# Editing a minibinder against the sulfurtransferase SufU

The target was the zinc-dependent sulfurtransferase SufU from Verrucomicrobiota, possibly a single domain of it.

Target sequence: MEIEELYQEVILDHSRRPRNFGELPDAAVRVHGDNPACGDEIHLAVKFDAGGGLEDIKFTGRGCAISQASASLMTMKLKGKSRKEAVEMLHAFHDLVTNDAGDASKPLGDLRVMKGVRNFPQRVKCAMLPWRAVEQAFEQGAGEATVSTEPT

Starting binder: SERKEFLEFFKKRIEELEKVIRKALKEGASPSEIAKKIKEAFRKFAKEAKKHPYLRSFDDFINRDIFHVVVDKLGLDEKLSHEISKEVFRR

Predicted starting complex, target first:
């Protein structure tokens, strides 16, 4: 079991200095996401553009290095993206962290640092937590919502 | 390197926490008792981390990663690990 594969320089950087970390006072929707298995939580705030895409996105919360780094990288990748592009990226990232062949054909950029998660199935929920929160933000559209990585 | 420093600290704390949990399980400790012992260990880990500027920046979340690795290594039942983590990481 090679924990070094998980705790690479980019992961450590984004977990200790997360990008887009903070409040978004004019957010259209706020999502509280949690992973009950480890007590990770995220508070995601999203502002949509006129077309329903992601004009701005920020998060706070407390979690393991994997969930924090995933959230940081996600916000950088999704800011300015359409809903369609964001959903495509969500599916590509899920494939990356669950599937040995999932990284070959997708423009994931720095998200590829997270591929080591596929060797640690229990950490997939950590990596996916921020993405489930974004998915819920699109479903909710406005106001406040909750999402959990455990049984729906 | 700073990453090397992180990994050395991380691996040592994993070994320490594993011993704490294994001993508590062998003694028949309840989930609440195990959580209490884990919180004691985490306070010690935080004190040690504060001695090193780089490690200090990982404060609260490094303990969550330590917990994840130990739970996986010990093969703890999901219901048990969830019960423990809920108490450990709540106020």
């Amino acid at each position: 079991m090679e924990i070094e594969e998980l705790y690479q320089e980019v992961i450590l950087d984004h977990s200790r200095r997360p990008r887009n970390f903070g409040e978004l006072p004019d957010a259209a929707v706020r999502v509280h996401g949690d992973n009950p298995a480890c007590g990770d939580e995220i508070h995601l705030a999203v502002k949509f553009d006129a077309g329903g895409g992601l004009e701005d996105i920020k998060f706070t919360g407390r979690g393991c290095a994997i969930s924090q780094a995933s959230a940081s990288l996600m916000t950088m990748k999704l800011k300015g993206k359409s809903r369609k592009e964001a959903v495509e990226m969500l599916h590509a990232f899920h494939d990356l962290v669950t599937n040995d062949a999932g990284d070959a054909s997708k423009p994931l950029g720095d998200l590829r640092v997270m591929k080591g998660v596929r060797n640690f199935p229990q950490r997939v929920k950590c990596a996916m937590l921020p993405w489930r929160a974004v998915e819920q933000a699109f479903e909710q559209g406005a106001g406040e919502a909750t999402v959990s990585t455990e049984p729906t | 390197s700073e990453r090397k420093e992180f990994l050395e600290f991380f691996k040592k704390r994993i070994e320490e926490l594993e011993k704490v949990i294994r001993k508590a399980l062998k003694e028949g400790a309840s989930p609440s008792e195990i959580a209490k012992k884990i919180k004691e260990a985490f306070r010690k880990f935080a004190k040690e981390a504060k001695k090193h500027p780089y490690l200090r920046s990982f404060d609260d979340f490094i303990n969550r990663d330590i917990f994840h690795v130990v739970v996986d290594k010990l093969g703890l039942d999901e219901k048990l690990s969830h019960e423990i983590s809920k108490e450990v990481f709540r106020r």

Nothing was measured in a lab: every structure and outcome here was computed.

## Helix 4

The first variant changed binder Phe61 to Trp and Asp65 to Glu. Phe61 had rested against target Ser15, Cys64 and Ala65, while Asp65 hydrogen-bonded to target Tyr7 and the Ala65 backbone and formed a salt bridge with Arg123. Benchmarked against the starting design, the variant ranked far lower for predicted binding and was dropped. Glu65 kept the old contacts, but Trp61 retained only Ala65, and binder Arg64 lost target Gly39 and Asp40. Either larger side chain may have crowded this patch.

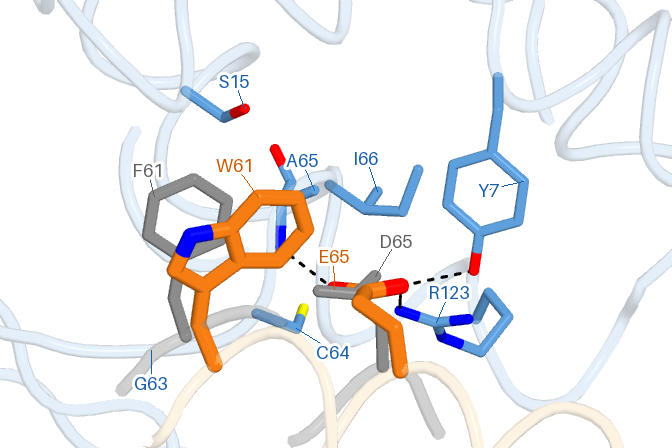
Phe61 to Trp and Asp65 to Glu near target Tyr7, Ser15, Cys64, Ala65 and Arg123, with old side chains gray, new ones orange and target residues blue. These views use one predicted model apiece and draw its polar contacts as dashes; the text follows the consensus of the predictions, so the two can differ.

Binder Phe61 to Gln was paired with Asp72 to His, where the aspartate had hydrogen-bonded to target Gln122. The predicted binding outlook was neutral, and neither edit was kept. His72 preserved that bond, while Gln61 left target Cys64 and Ala65 and bonded to the Ser15 backbone. Polar bonding may have made up for lost packing, suggesting that position 61 did not require a ring.

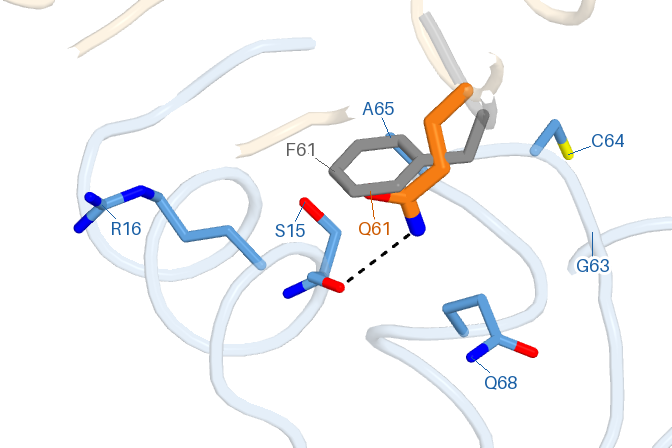
Phe61 to Gln near target Ser15, Arg16, Cys64 and Ala65.

## Helix 5 and its neighbours

Binder Ser85 to Ala removed a helix 5 hydroxyl that had bonded to the backbone of target Ala37. With this edit included, the binder was expected to outbind the starting design, and it became the working design. Ala85 sat against target Cys38, binder Phe89 also reached Cys38, and binder His82 gained target Glu150 while losing its bond to Pro36. Nonpolar packing on this loop apparently outweighed the lost hydrogen bonds, and alanine's preference for helices may have helped.

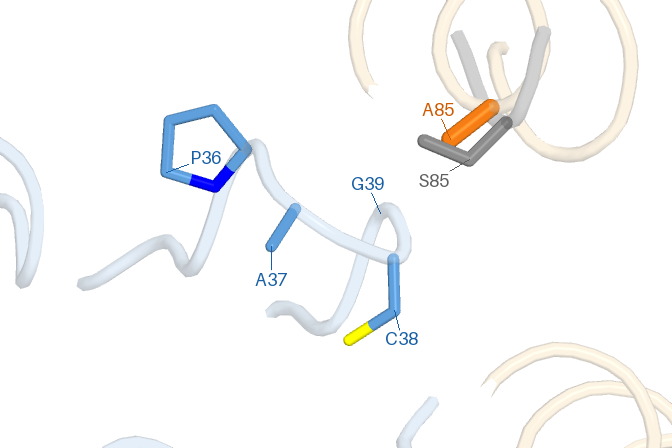
Ser85 to Ala beside target Pro36, Ala37, Cys38 and Gly39.

Binder Phe6 to Met came with His82 to Ile. Phe6, in helix 1, had lain against target Tyr7 and Leu12, and His82 against Pro36, Ala37 and Glu150. Predicted binding came out much weaker than for the working design, and both edits were discarded. The new residues kept the same partners, but binder Asp65 lost its salt bridge to target Arg123. A changed fit may have disturbed helix 4, though neither edit could be singled out.

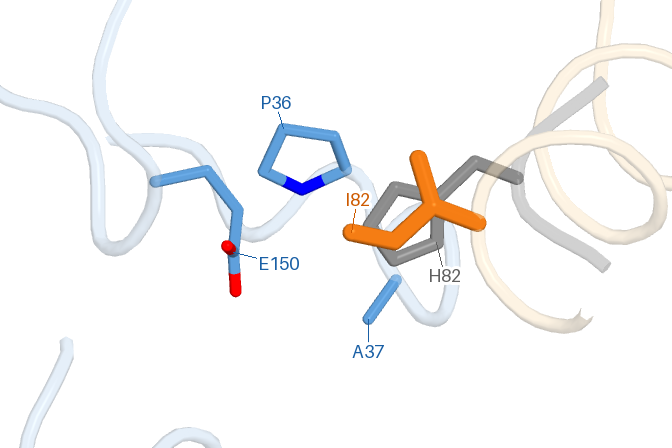
His82 to Ile beside target Pro36, Ala37 and Glu150.

Binder Phe67 to Leu altered a helix 4 residue that only grazed target Ala37. The binder was now predicted to bind less readily, so Phe67 stayed. Leu67 made no lasting target contact, and binder His82 and Phe89 lost target Glu150 and Cys38, respectively. The ring may have supported helix 5 from within the binder.

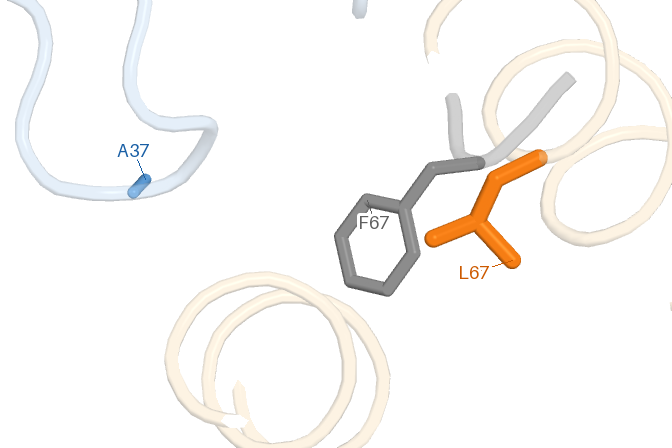
Phe67 to Leu near target Ala37.

Binder Arg91 to Gln changed the C-terminal residue, which had no stable target contact. The variant ranked level with the working design for predicted binding and was not adopted. Gln91 brushed target Arg62, and binder Phe89 slipped off target Cys38. The terminus seemed to contribute little either way.

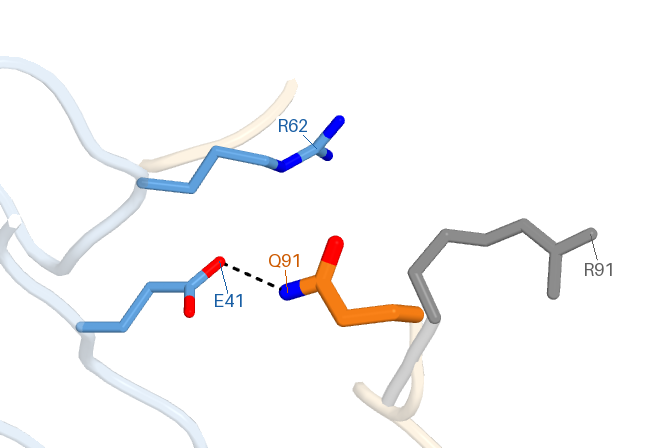
Arg91 to Gln near target Glu41 and Arg62.

## Across helices 3, 4 and 5

One variant combined binder Ser57 to Glu, His68 to Ala and Glu78 to Asp. Ser57 had hydrogen-bonded to target Arg16, His68 had contacted Cys38, Cys64, Arg123 and Cys126, and Glu78 had sat near the like-charged Glu150. The predicted binding outlook was positive, and all three edits entered the working design.

Glu57 formed salt bridges with target Arg16 and Arg17, Ala68 touched only Arg123, and Asp78 remained near Glu150. Binder Arg64 traded its salt bridge with target Asp40 for a bond to the Gly39 backbone, which binder Phe89 also reached. An acid facing two arginines was a plausible source of the gain, as was less bulk beside the cysteines, but no edit was tested alone.

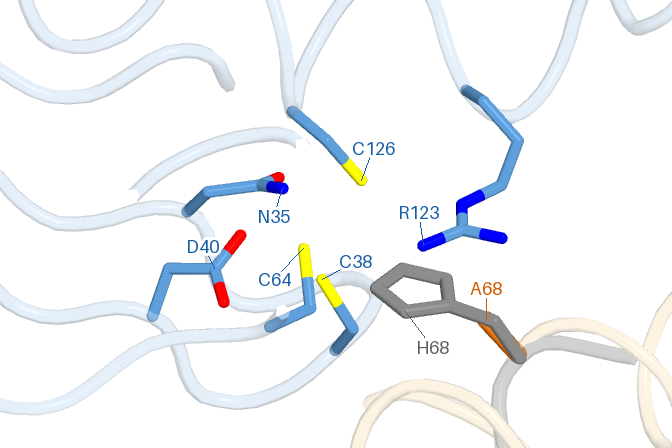
His68 to Ala near target Cys38, Cys64, Arg123 and Cys126.

## Helix 1

Binder Phe6 to Val replaced the ring lying against target Tyr7 and Leu12. As long as it carried this edit, the binder was expected to fall far short of the working design, so Phe6 remained. Val6 kept Leu12 but lost Tyr7. Since methionine had reached both in a variant that also fared badly, the broad aromatic face may have mattered as well as length.

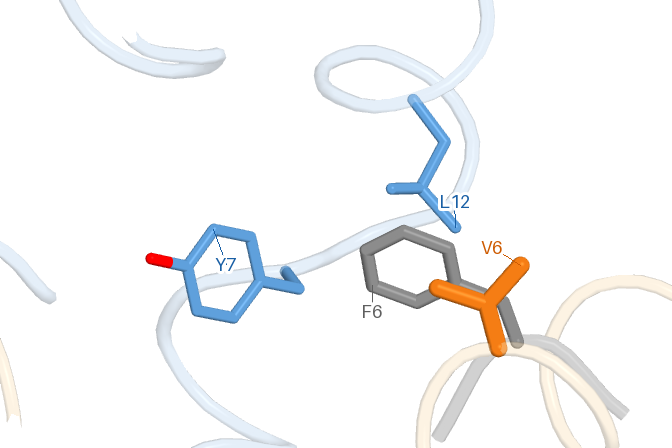
Phe6 to Val beside target Tyr7 and Leu12.

Binder Phe10 to Lys put a charge where a ring had covered target Ile3 and Tyr7. Predicted binding came out far weaker than for the working design, and the edit was rejected. The model could not place this binder reliably, so no new contacts could be read. Burying a charge against that hydrophobic surface would probably have been costly.

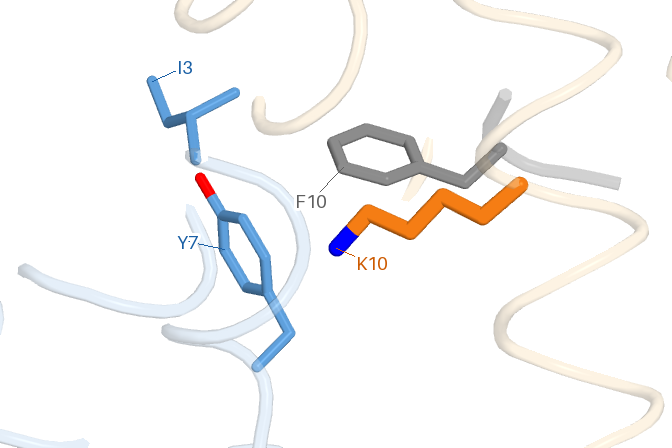
Phe10 to Lys with target Ile3 and Tyr7.

Binder Arg3 to Leu was combined with His82 to Ala. Arg3 had hydrogen-bonded to the backbone of target Glu4 and Tyr7 and leaned on Glu9 and Leu12, while His82 spanned Pro36, Ala37 and Glu150. The binder was predicted to bind much less readily, and the pair was set aside. Leu3 only skimmed the target, Ala82 kept just Pro36, and binder Phe89 lost target Cys38 and Gly39. Shorter side chains had thinned two separate patches, and either could have been responsible.

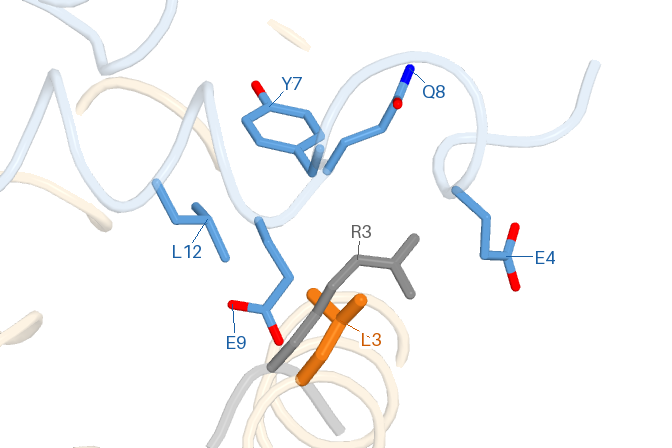
Arg3 to Leu near target Glu4, Tyr7, Glu9 and Leu12.

Binder Phe6 to Leu, Lys11 to Asn and Phe67 to Ile were made together. Phe6 had contacted target Tyr7 and Leu12, Lys11 had touched Ile3 and formed a salt bridge with Glu4, and Phe67 had grazed Ala37. Against the working design, the variant ranked far lower for predicted binding and was dropped. Leu6 lost Tyr7, Asn11 lost the salt bridge, and Ile67 had no lasting target contact, while helix 5 again loosened. This fitted the earlier results at positions 6 and 67, leaving the cost of Asn11 unknown.

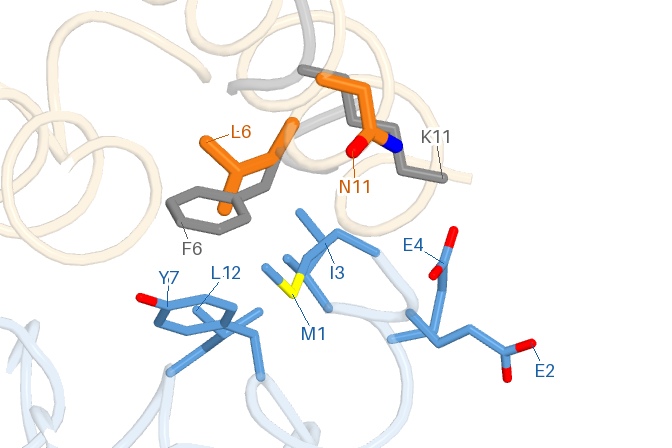
Lys11 to Asn and Phe6 to Leu near target Ile3, Glu4, Tyr7 and Leu12.

## Around target Cys64, Glu150 and Arg16

Binder Phe61 to Ile was paired with Arg91 to Gln. Phe61 by then touched target Ser15, Arg16, Cys64 and Ala65, while Arg91 brushed Glu41 and Arg62. The predicted binding outlook was favorable, and both edits joined the working design. Ile61 contacted only Cys64 and Ala65, Gln91 held no target contact, and binder Val69 gained target Ile3 as Lys11 lost it. Gln91 alone had been neutral in an earlier design, which pointed tentatively to Ile61. A compact hydrophobic group may have fitted here better than a ring.

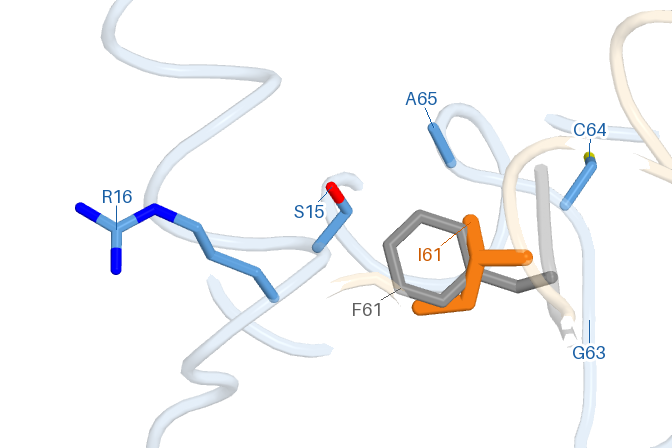
Phe61 to Ile near target Ser15, Arg16, Cys64 and Ala65.

Binder His82 to Arg replaced the side chain spanning target Pro36, Ala37 and Glu150. With this edit included, the binder was expected to track the working design closely, and His82 was retained. Arg82 formed a salt bridge with Glu150 but left Pro36 and Ala37, so the charge pair probably just offset the lost packing.

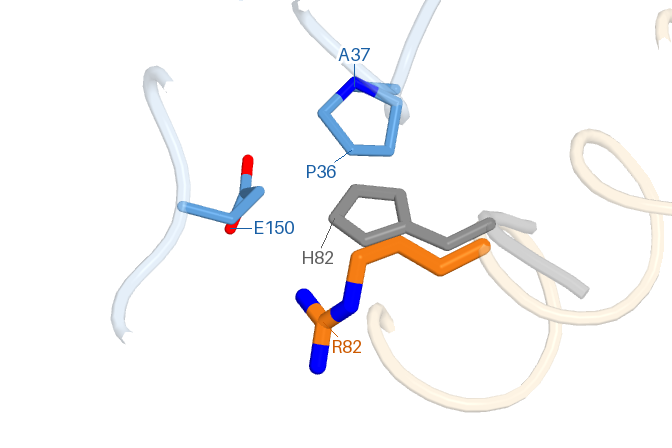
His82 to Arg beside target Pro36, Ala37 and Glu150.

Binder Arg3 to Met changed the residue that bonded to the backbone of target Glu4 and Tyr7 and lay along Gln8, Glu9 and Leu12. Predicted binding came out weaker than for the working design, so Arg3 stayed. Met3 kept the packing but, like leucine, could not donate those hydrogen bonds. Arginine's polar tip therefore seemed to matter.

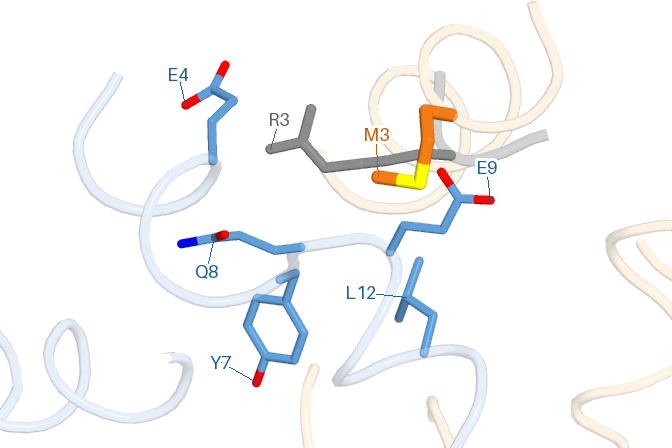
Arg3 to Met near target Glu4, Tyr7, Gln8, Glu9 and Leu12.

Binder Tyr54 to Met came with Asp78 to Asn. Tyr54 had rested on target Arg16, and Asp78 had sat close to the acidic Glu150. The binder was predicted to bind less readily, and neither edit was kept. Met54 hardly reached Arg16, Asn78 had no stable target contact, and binder Val69 and Asp72 lost packing on target Ile3 and Gln122, respectively. Losing an aromatic ring against arginine may have outweighed any relief of repulsion, but the edits were not separated.

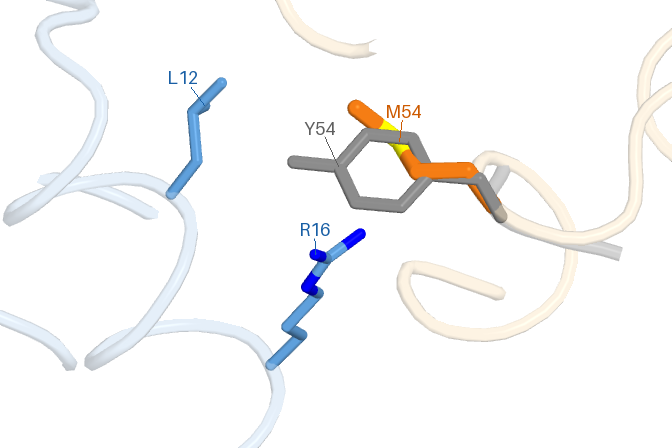
Tyr54 to Met near target Leu12 and Arg16.

## What the target favored

The best design carried Ser57 to Glu, Phe61 to Ile, His68 to Ala, Glu78 to Asp, Ser85 to Ala and Arg91 to Gln. It ranked far above the start for predicted binding, with a confidently modelled interface.

Final binder: SERKEFLEFFKKRIEELEKVIRKALKEGASPSEIAKKIKEAFRKFAKEAKKHPYLREFDDIINRDIFAVVVDKLGLDDKLSHEIAKEVFRQ

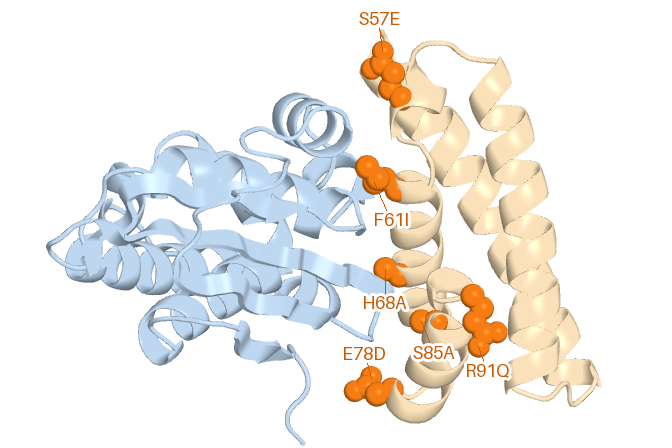
The whole final complex, with the target pale blue, the binder pale orange and side chains that differ from the start as orange spheres.

The predictions favored aromatic rings at binder positions 6 and 10, against target Tyr7 and Leu12, and arginine at position 3 to bond with the backbone nearby. At target Arg16 and Arg17, they leaned toward binder Tyr54 and Glu57, both judged only alongside other edits.

Near target Cys64, Ala65 and Arg123, they favored compact binder residues: Ile61, Ala68 and the original Asp65 with its polar bonds, again on evidence from combined edits. By the target's Pro36 to Gly39 loop, they preferred binder Ala85, although its own contact with Cys38 did not persist in the final model, where binder Phe89 covered that residue. Binder position 82 accepted histidine or arginine, and position 91 mattered little.

The predictions argued against shrinking or charging the helix 1 rings, making position 3 nonpolar, enlarging positions 61 and 65 together, and replacing Phe67 with an aliphatic residue, despite its slight contact with the target.